# A helical minibinder against a Gemmiger gamma-glutamylcyclotransferase family protein

The binder covers a largely helical surface on a gamma-glutamylcyclotransferase family protein from Gemmiger, where aromatic and aliphatic side chains lie among charged ones and a loop runs along the edge.

Target sequence, possibly one domain of the protein: MMTTNLYLAYGSNLNLSQMHYRCPTAKVVGYTYLPDRKLVFRGSSMGSYLTLDEAPGAYPGVPCGVFEITERDLMFLDLYEGYPRFYRRGTVPVDHIWDVRTRQELSLPCGKMAMVYLMRSGHDLGQPAESYWQTCKQGYTDFGFDPQFLERARLDSQPQ

Starting binder, 64 residues: MSHELMDELRDFLMNSDGLSIEEKKKHIKDIAKKYEIEYGIDKESIEYILSKVYKYVENPKEYE

Predicted structure:
């Protein structure tokens, strides 16, 4: 029986203060990029939240924080994400992880897999509430990510 | 929106050592009911959240 304990965050859980509050036993492993996807904001008139759309060929892809989580952390994450009705869980391979502080690549065994939350279909593009936006921006700062990834997601998420 | 409910549930669960399972369930139900009434969260969503949190309270070792 194999259980993955790696979780990829690409939204507000990049905010380390928020993540440590929600998931007290979670540990930062590093960061990675998830290719062939792009960040967008989707949701409802109540506000939009980050998700990943398919974007074949996108490189390096979406910057993600990599966390090692416990089953208790997962229970809290599921609640905050509204799993399974709002977000579903996916599993993706992780080929490279870099250390947040040193920016050096970590040694990985072959075949590492991580869990990621993916918004269910049927939600329109839309703009985030200001508080959510600021939380995500701080998360980008916490991981040292290029804020242009996040700004691009906002520009790409105009209501139609 | 629902994040306030989750914050309050999380805070309670992390600070409820010493309460019996039944005491924890009652408090969790009271928190969820408050948010149903005050924030208008639909009953089906409330029941889902209670179900998940009750499973944790009943068997916390399964989540270690």
């Amino acid at each position: 029986m194999m259980t993955t304990n790696l979780y990829l965050a690409y939204g507000s859980n990049l905010n380390l203060s928020q993540m440590h509050y929600r998931c007290p036993t979670a540990k930062v492993v590093g960061y990675t990029y998830l290719p062939d996807r792009k960040l967008v904001f989707r949701g409802s008139s109540m506000g939009s939240y980050l998700t990943l759309d398919e974007a074949p060929g996108a490189y390096p892809g979406v910057p993600c924080g990599v966390f090692e989580i416990t089953e208790r952390d997962l229970m809290f994450l599921d609640l905050y994400e509204g799993y399974p009705r709002f977000y579903r869980r996916g599993t993706v391979p992780v080929d490279h992880i870099w250390d947040v502080r040193t920016r050096q690549e970590l040694s990985l065994p072959c075949g590492k897999m991580a869990m990621v939350y993916l918004m269910r279909s049927g939600h329109d593009l839309g703009q985030p509430a200001e508080s959510y936006w600021q939380t995500c921006k701080q998360g980008y700062t916490d991981f040292g990510f290029d804020p242009q990834f996040l700004e691009r997601a906002r520009l790409d998420s105009q209501p139609q | 929106m629902s994040h306030e409910l989750m914050d309050e549930l999380r805070d309670f669960l992390m600070n409820s050592d010493g309460l019996s399972i039944e005491e924890k369930k009652k408090h969790i139900k009271d928190i969820a009911k408050k948010y149903e009434i005050e924030y208008g969260i639909d009953k089906e969503s409330i029941e889902y959240i209670l179900s998940k949190v009750y499973k944790y309270v009943e068997n916390p070792k399964e989540y270690e």

The binder's first helix lies across target Y21, R22, F76 and Y80. Its third helix crosses target M75 and L79 and reaches the Y83–R85 loop, while its tail rests beside target E71 and R72. All structures and outcomes here are computational predictions, not measurements. Every mutation is in the binder, and each variant is compared with the working design, the best one so far.

## The tail and the first helix

E62N removes the charge from a tail residue that only grazes target E71. Predicted affinity is essentially unchanged, and the working design stays as it is. N62 is just as peripheral, which probably explains the indifference.

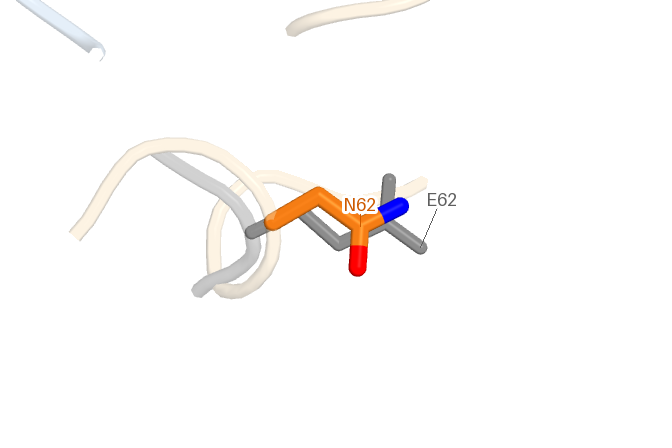
E62N, with no target residue near enough to draw; in close-ups, old side chains are gray, new ones orange and target residues blue. Throughout, dashed lines are the polar contacts of just the one model drawn; some don't hold up in repeat predictions, and the text doesn't count them.

L13F+M14L alters neighbors on the first helix: L13 rests against target F76, and M14 against target R72 and F76. The pair is predicted to destabilize the complex and is dropped. The variant has no reliable placement on the target. A phenyl ring may crowd this patch, but the two mutations cannot be judged separately.

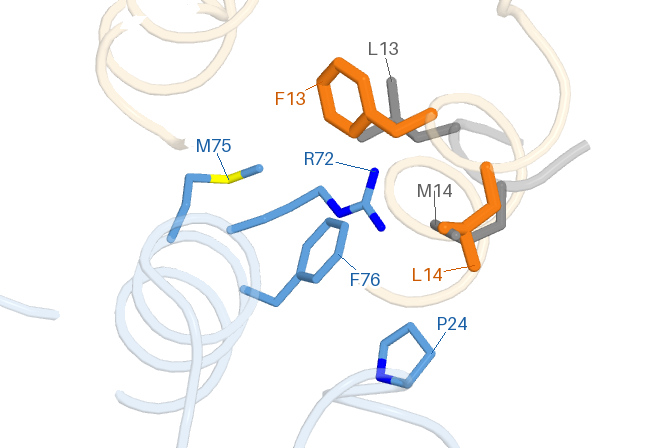
L13F+M14L beside target P24, R72, M75 and F76.

D7E lengthens an aspartate that lies against target Y21, hydrogen bonds to target Y80 and has further backbone-mediated hydrogen bonds with both. Predicted affinity falls sharply, so D7 stays. The binding mode becomes uncertain. Since the charge is preserved, the likely problem is reach: an extra methylene displaces the carboxylate.

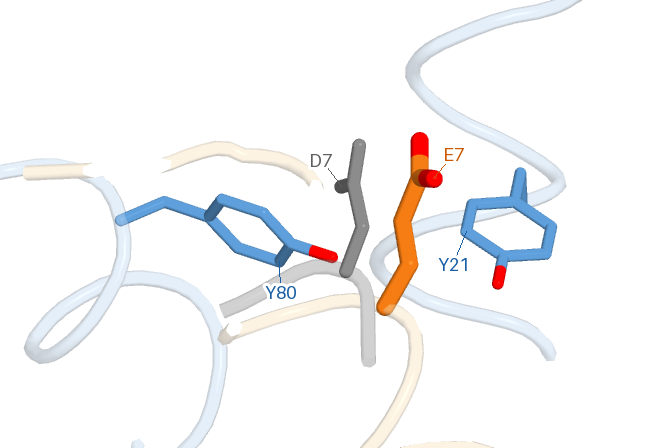
D7E with target Y21 and Y80.

R10W+Y56L changes both contacting helices. R10 hydrogen bonds to the backbone of target Y21 and lies along target Y21, R22 and F76, while Y56 covers target R72 and M75. The variant is predicted to destabilize the complex severely and is discarded. No dependable arrangement emerges. Tryptophan lacks arginine's flexible reach and leucine covers less surface than tyrosine, so either could be responsible.

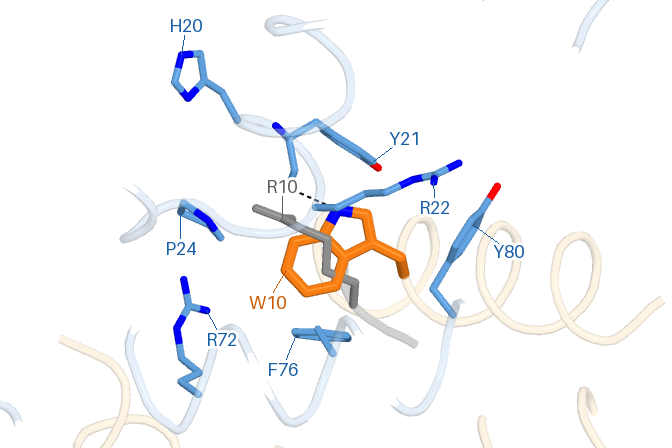
R10W with target H20, Y21, R22, P24, R72, F76 and Y80.

D7L puts a hydrocarbon of similar size in place of the aspartate that bonds with target Y21 and Y80. The result is a large fall in predicted affinity, and the mutation is rejected. Its contacts cannot be trusted, but leucine has no side-chain hydrogen bond acceptor, suggesting that these tyrosines need more than a greasy neighbor.

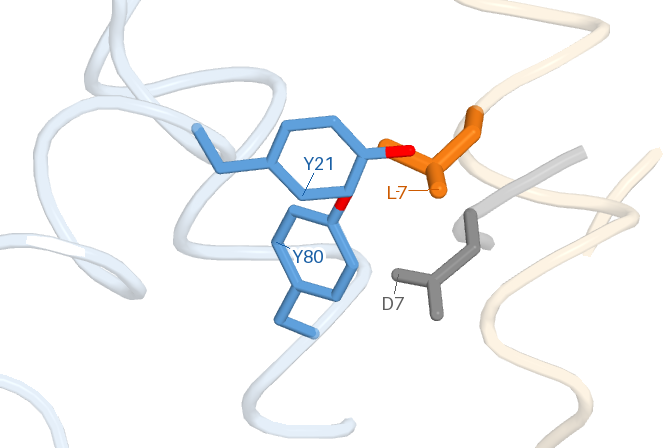
D7L beside target Y21 and Y80.

D7E+Y56A extends the aspartate at target Y21 and Y80 and removes the ring covering target R72 and M75. Predicted affinity drops steeply, leaving the working design unchanged. The binder's position is unresolved. D7E alone has a similar effect, so this says little about Y56.

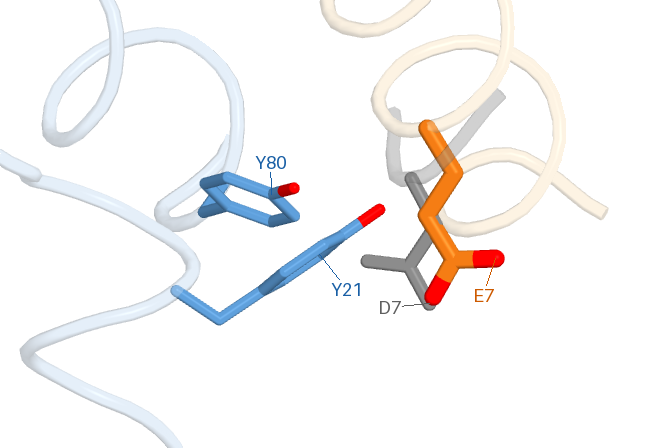
The D7E mutation of D7E+Y56A, with target Y21 and Y80.

D11S shortens and neutralizes a residue that touches and hydrogen bonds to target Y21. It is predicted to destabilize the complex and is not kept. S11 makes no lasting target contact, although binder R10 now reaches target P24. Serine is probably too short to maintain the bond.

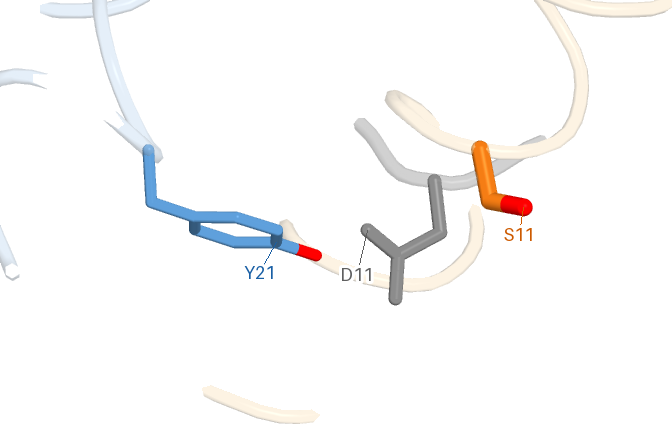
D11S next to target Y21.

D11V+L13I places beta-branched side chains where D11 bonds to target Y21 and L13 meets target F76. Predicted affinity falls, and both original residues stay. With no trustworthy structure, the reason is tentative: valine cannot replace the hydrogen bond, and beta-branching tends to suit helices poorly.

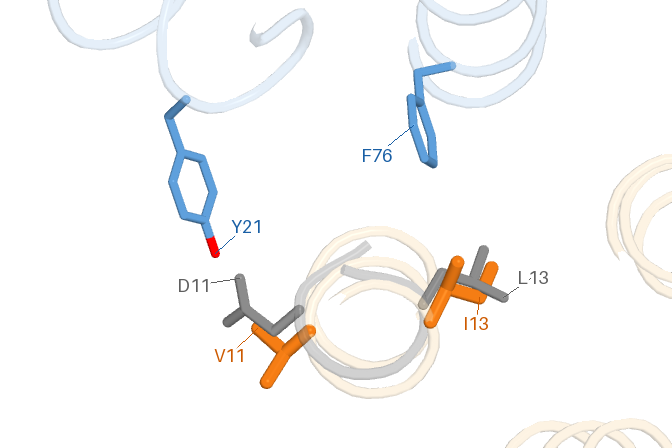
D11V+L13I with target Y21 and F76.

## The tail against the target helix

Y63N replaces a ring that lies over target E71, R72 and M75, at a residue whose backbone also hydrogen bonds to that of R72. This is predicted to destabilize the complex greatly, and Y63 is retained. The variant's docking is uncertain. A small amide probably cannot replace the broad surface that holds the tail down.

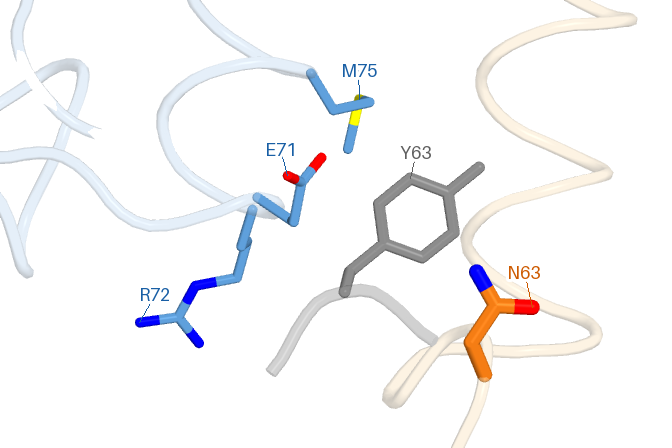
Y63N laid onto the earlier design's pose, with target E71, R72 and M75.

Y63E offers a carboxylate in place of the same ring over target E71, R72 and M75. Predicted affinity falls far, and the variant is set aside. Again there is no convincing placement. Glutamate could in principle pair with target R72, but it gives up the ring and brings negative charge near target E71.

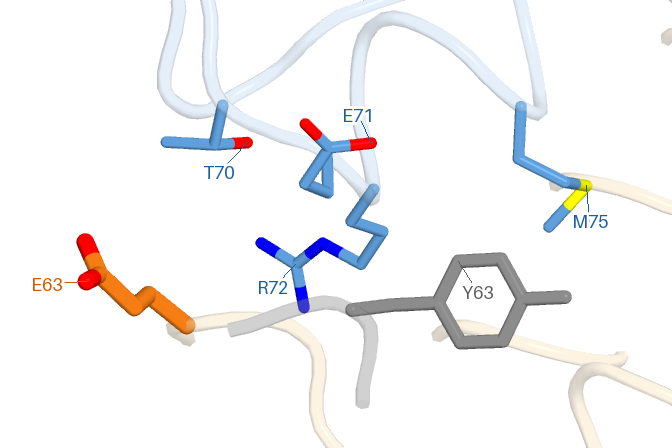
Y63E laid onto the earlier design's pose, with target T70, E71, R72 and M75.

## The paired helices and the target loop

D7E+I49L combines the longer acid at target Y21 and Y80 with a change to I49, which only brushes target L79. The pair is predicted to destabilize the complex strongly and is dropped. The bound arrangement is unclear. D7E is enough to account for this, leaving the effect of I49L unknown.

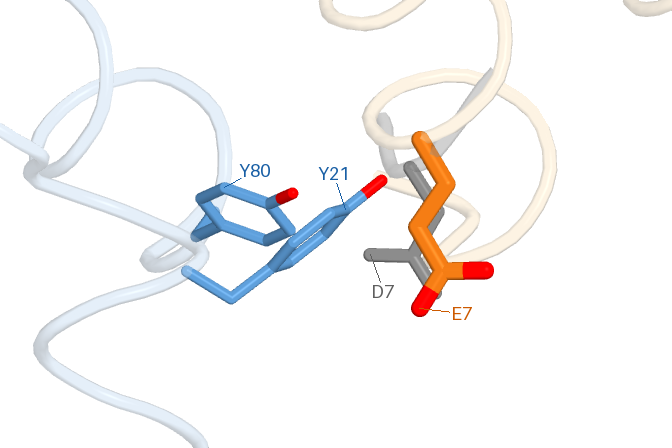
The D7E mutation of D7E+I49L, beside target Y21 and Y80.

Y48D removes a third-helix ring that lies against target Y83 and P84 and hydrogen bonds to the Y83 backbone. Predicted affinity rises, and this becomes the working design. D48 forms a salt bridge with target R85. Binder K52 now touches target Y83 and takes over the bond to its backbone, while binder D7 settles against target Y80. The variant probably benefits from pairing charges at the loop while a neighbor replaces the lost bond.

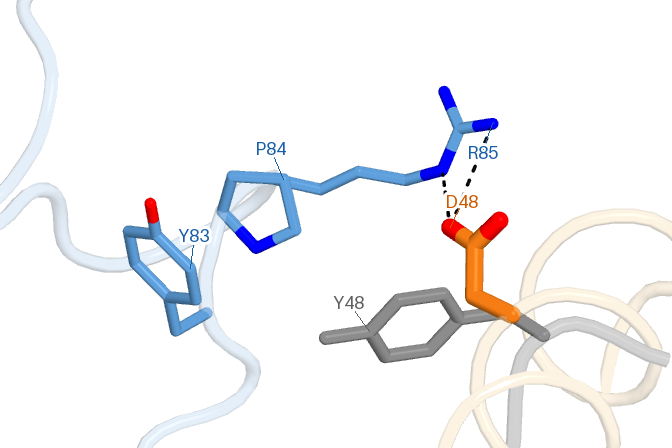
Y48D with target Y83, P84 and R85.

## The aromatic patch and the tail

R10D reverses the charge of the arginine that spans target Y21, R22 and F76 and bonds to the Y21 backbone. Predicted affinity plunges, so R10 stays. No reliable complex emerges. Despite the nearby positive charge of target R22, aspartate seems a poor substitute, being too short to span the patch and unable to donate that hydrogen bond.

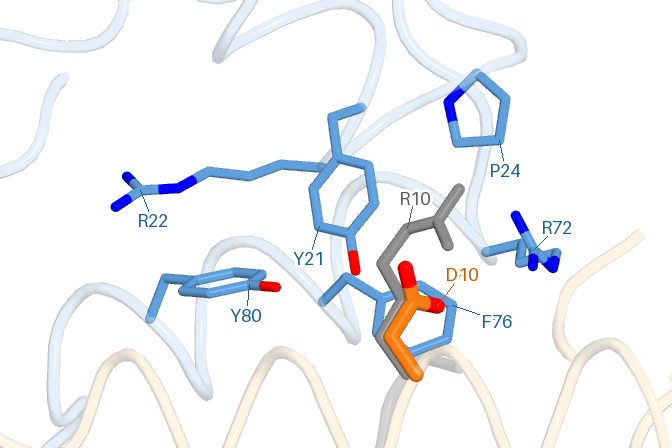
R10D among target Y21, R22, P24, R72, F76 and Y80.

Y63F+E64L removes the hydroxyl from the ring over target E71, R72 and M75, and makes the terminal residue, which has no stable target contact, hydrophobic. The combination is predicted to destabilize the complex substantially and is rejected. Yet F63 keeps the tyrosine's contacts, including the backbone bond, L64 remains free, and binder M1 gains contact with target F86. The contacts do not explain the loss, and either mutation could cause it.

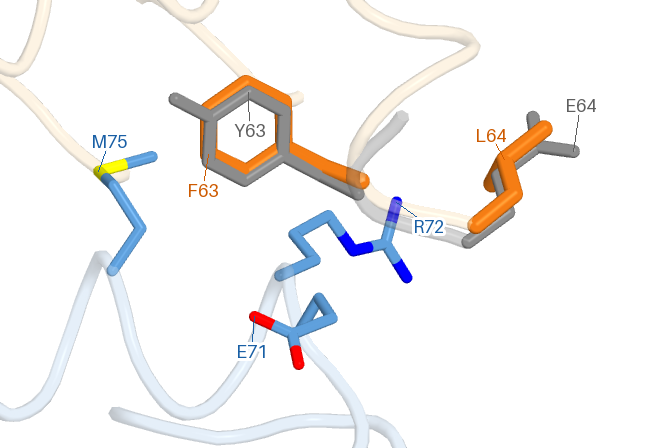
Y63F+E64L with target E71, R72 and M75.

D7G deletes the side chain that now nestles against target Y21 and Y80 and hydrogen bonds to Y80. Predicted affinity falls steeply, and D7 is kept. G7 hardly reaches either tyrosine. Binder R10 also loses contact with target R22, binder L13 with target F76, and binder I49 with target L79. Together with the glutamate and leucine results, this suggests that a short, precisely placed carboxylate helps seat the whole binder.

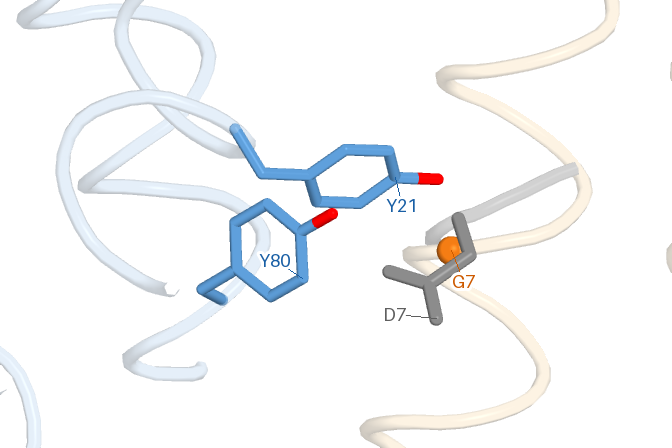
D7G beside target Y21 and Y80.

## Around target L79 and Y80

M6V shortens a first-helix side chain that rests on target L79 and Y80. It is predicted to stabilize the complex and joins Y48D in the working design. V6 keeps both contacts, and binder H3 gains a hydrogen bond to the backbone of target Y80. The compact side chain may let this end of the helix sit more snugly.

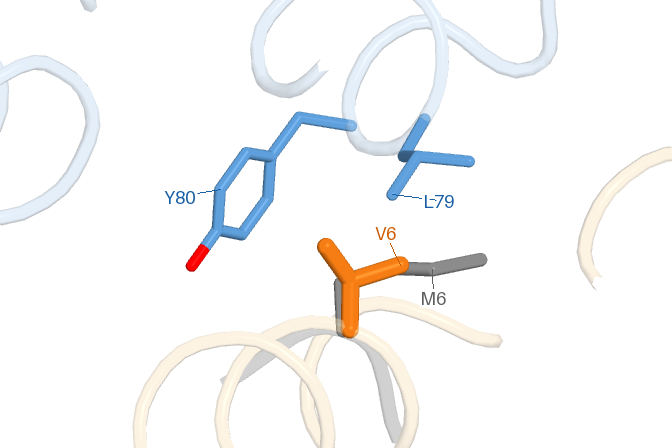
M6V with target L79 and Y80.

H3E+K52I replaces H3, which touches target Y80 and bonds to its backbone, and K52, which now lies against target D78 and L79 and bonds to the target Y83 backbone. Predicted affinity rises, and both are carried forward. The two hydrogen bonds disappear, but E3 forms a salt bridge with target R22 while still touching Y80, and I52 contacts target M75 and L79. Binder M14 regains contact with target R72, and binder L13 loses target F76. The new charge pair and the hydrophobic fit are both plausible contributors, but neither is tested alone.

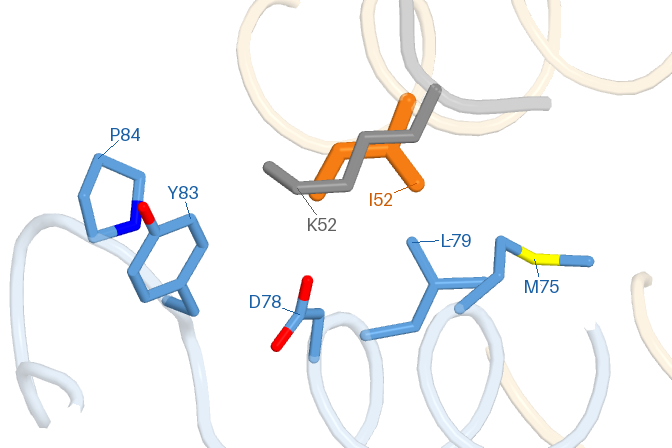
The K52I mutation of H3E+K52I, with target M75, D78, L79, Y83 and P84.

S2Y+M14L enlarges a serine with no persistent target contact and replaces the methionine against target R72 and F76. The pair is predicted to stabilize the complex and enters the working design. Y2 hydrogen bonds to the backbone of target L79, and L14 keeps the methionine's contacts, although binder Y63 loses its backbone bond with target R72. The added bond may help, but the credit cannot be divided. Leucine's acceptance here hints that L13F was the trouble in L13F+M14L, though the surrounding sequence has since changed.

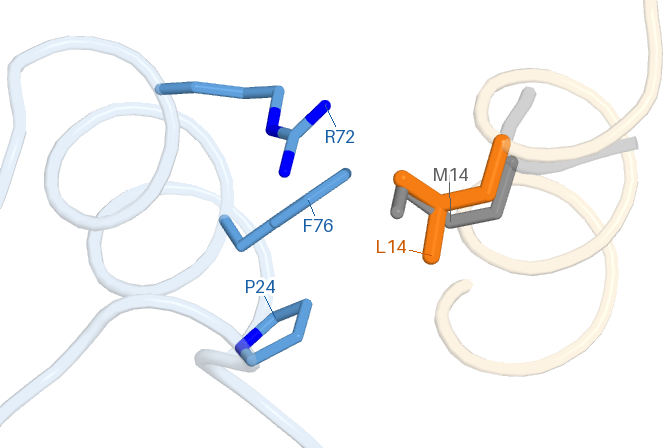
The M14L mutation of S2Y+M14L, with target P24, R72 and F76.

## What this target wants from a binder

The best design overall carries S2Y+H3E+M6V+M14L+Y48D+K52I. Its interface is modelled with confidence, and its predicted affinity is far above that of the starting binder.

Final binder: MYEELVDELRDFLLNSDGLSIEEKKKHIKDIAKKYEIEYGIDKESIEDILSIVYKYVENPKEYE

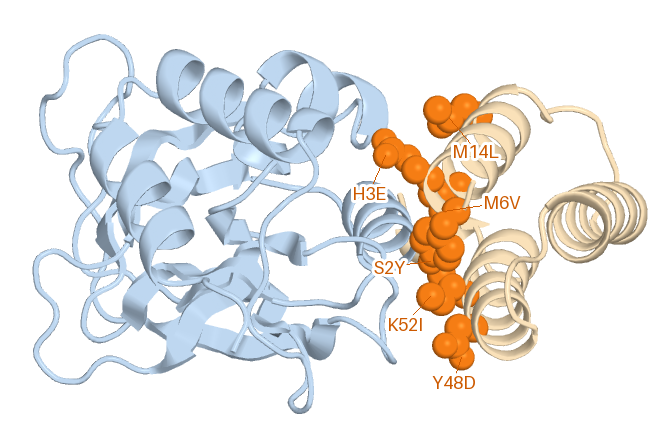
The final complex, with the target pale blue, the binder pale orange and side chains that differ from the start as orange spheres.

The predictions favor a polar anchor on the binder's first helix: a short aspartate at position 7 against target Y21 and Y80, a long, hydrogen-bond-donating arginine at 10 across target Y21, R22 and F76, and an aspartate at 11 that reaches target Y21. They also favor keeping the tyrosine at binder position 63 over target E71, R72 and M75. Binder Y56 covers the same helix, though its contribution is never isolated.

Around target M75, F76, L79 and Y80, the favored binder has aliphatic side chains: V6, L14, I49, I52 and V53. At the margins, binder acids meet target arginines, D48 with R85 and E3 with R22, and binder Y2 bonds to the target backbone. Among these mutations, only M6V and Y48D are supported on their own.

The predictions argue against lengthening, deleting or making hydrophobic the binder's side chain at 7, putting aspartate at 10, shortening 11 to serine, or trading the ring at 63 for a smaller polar group.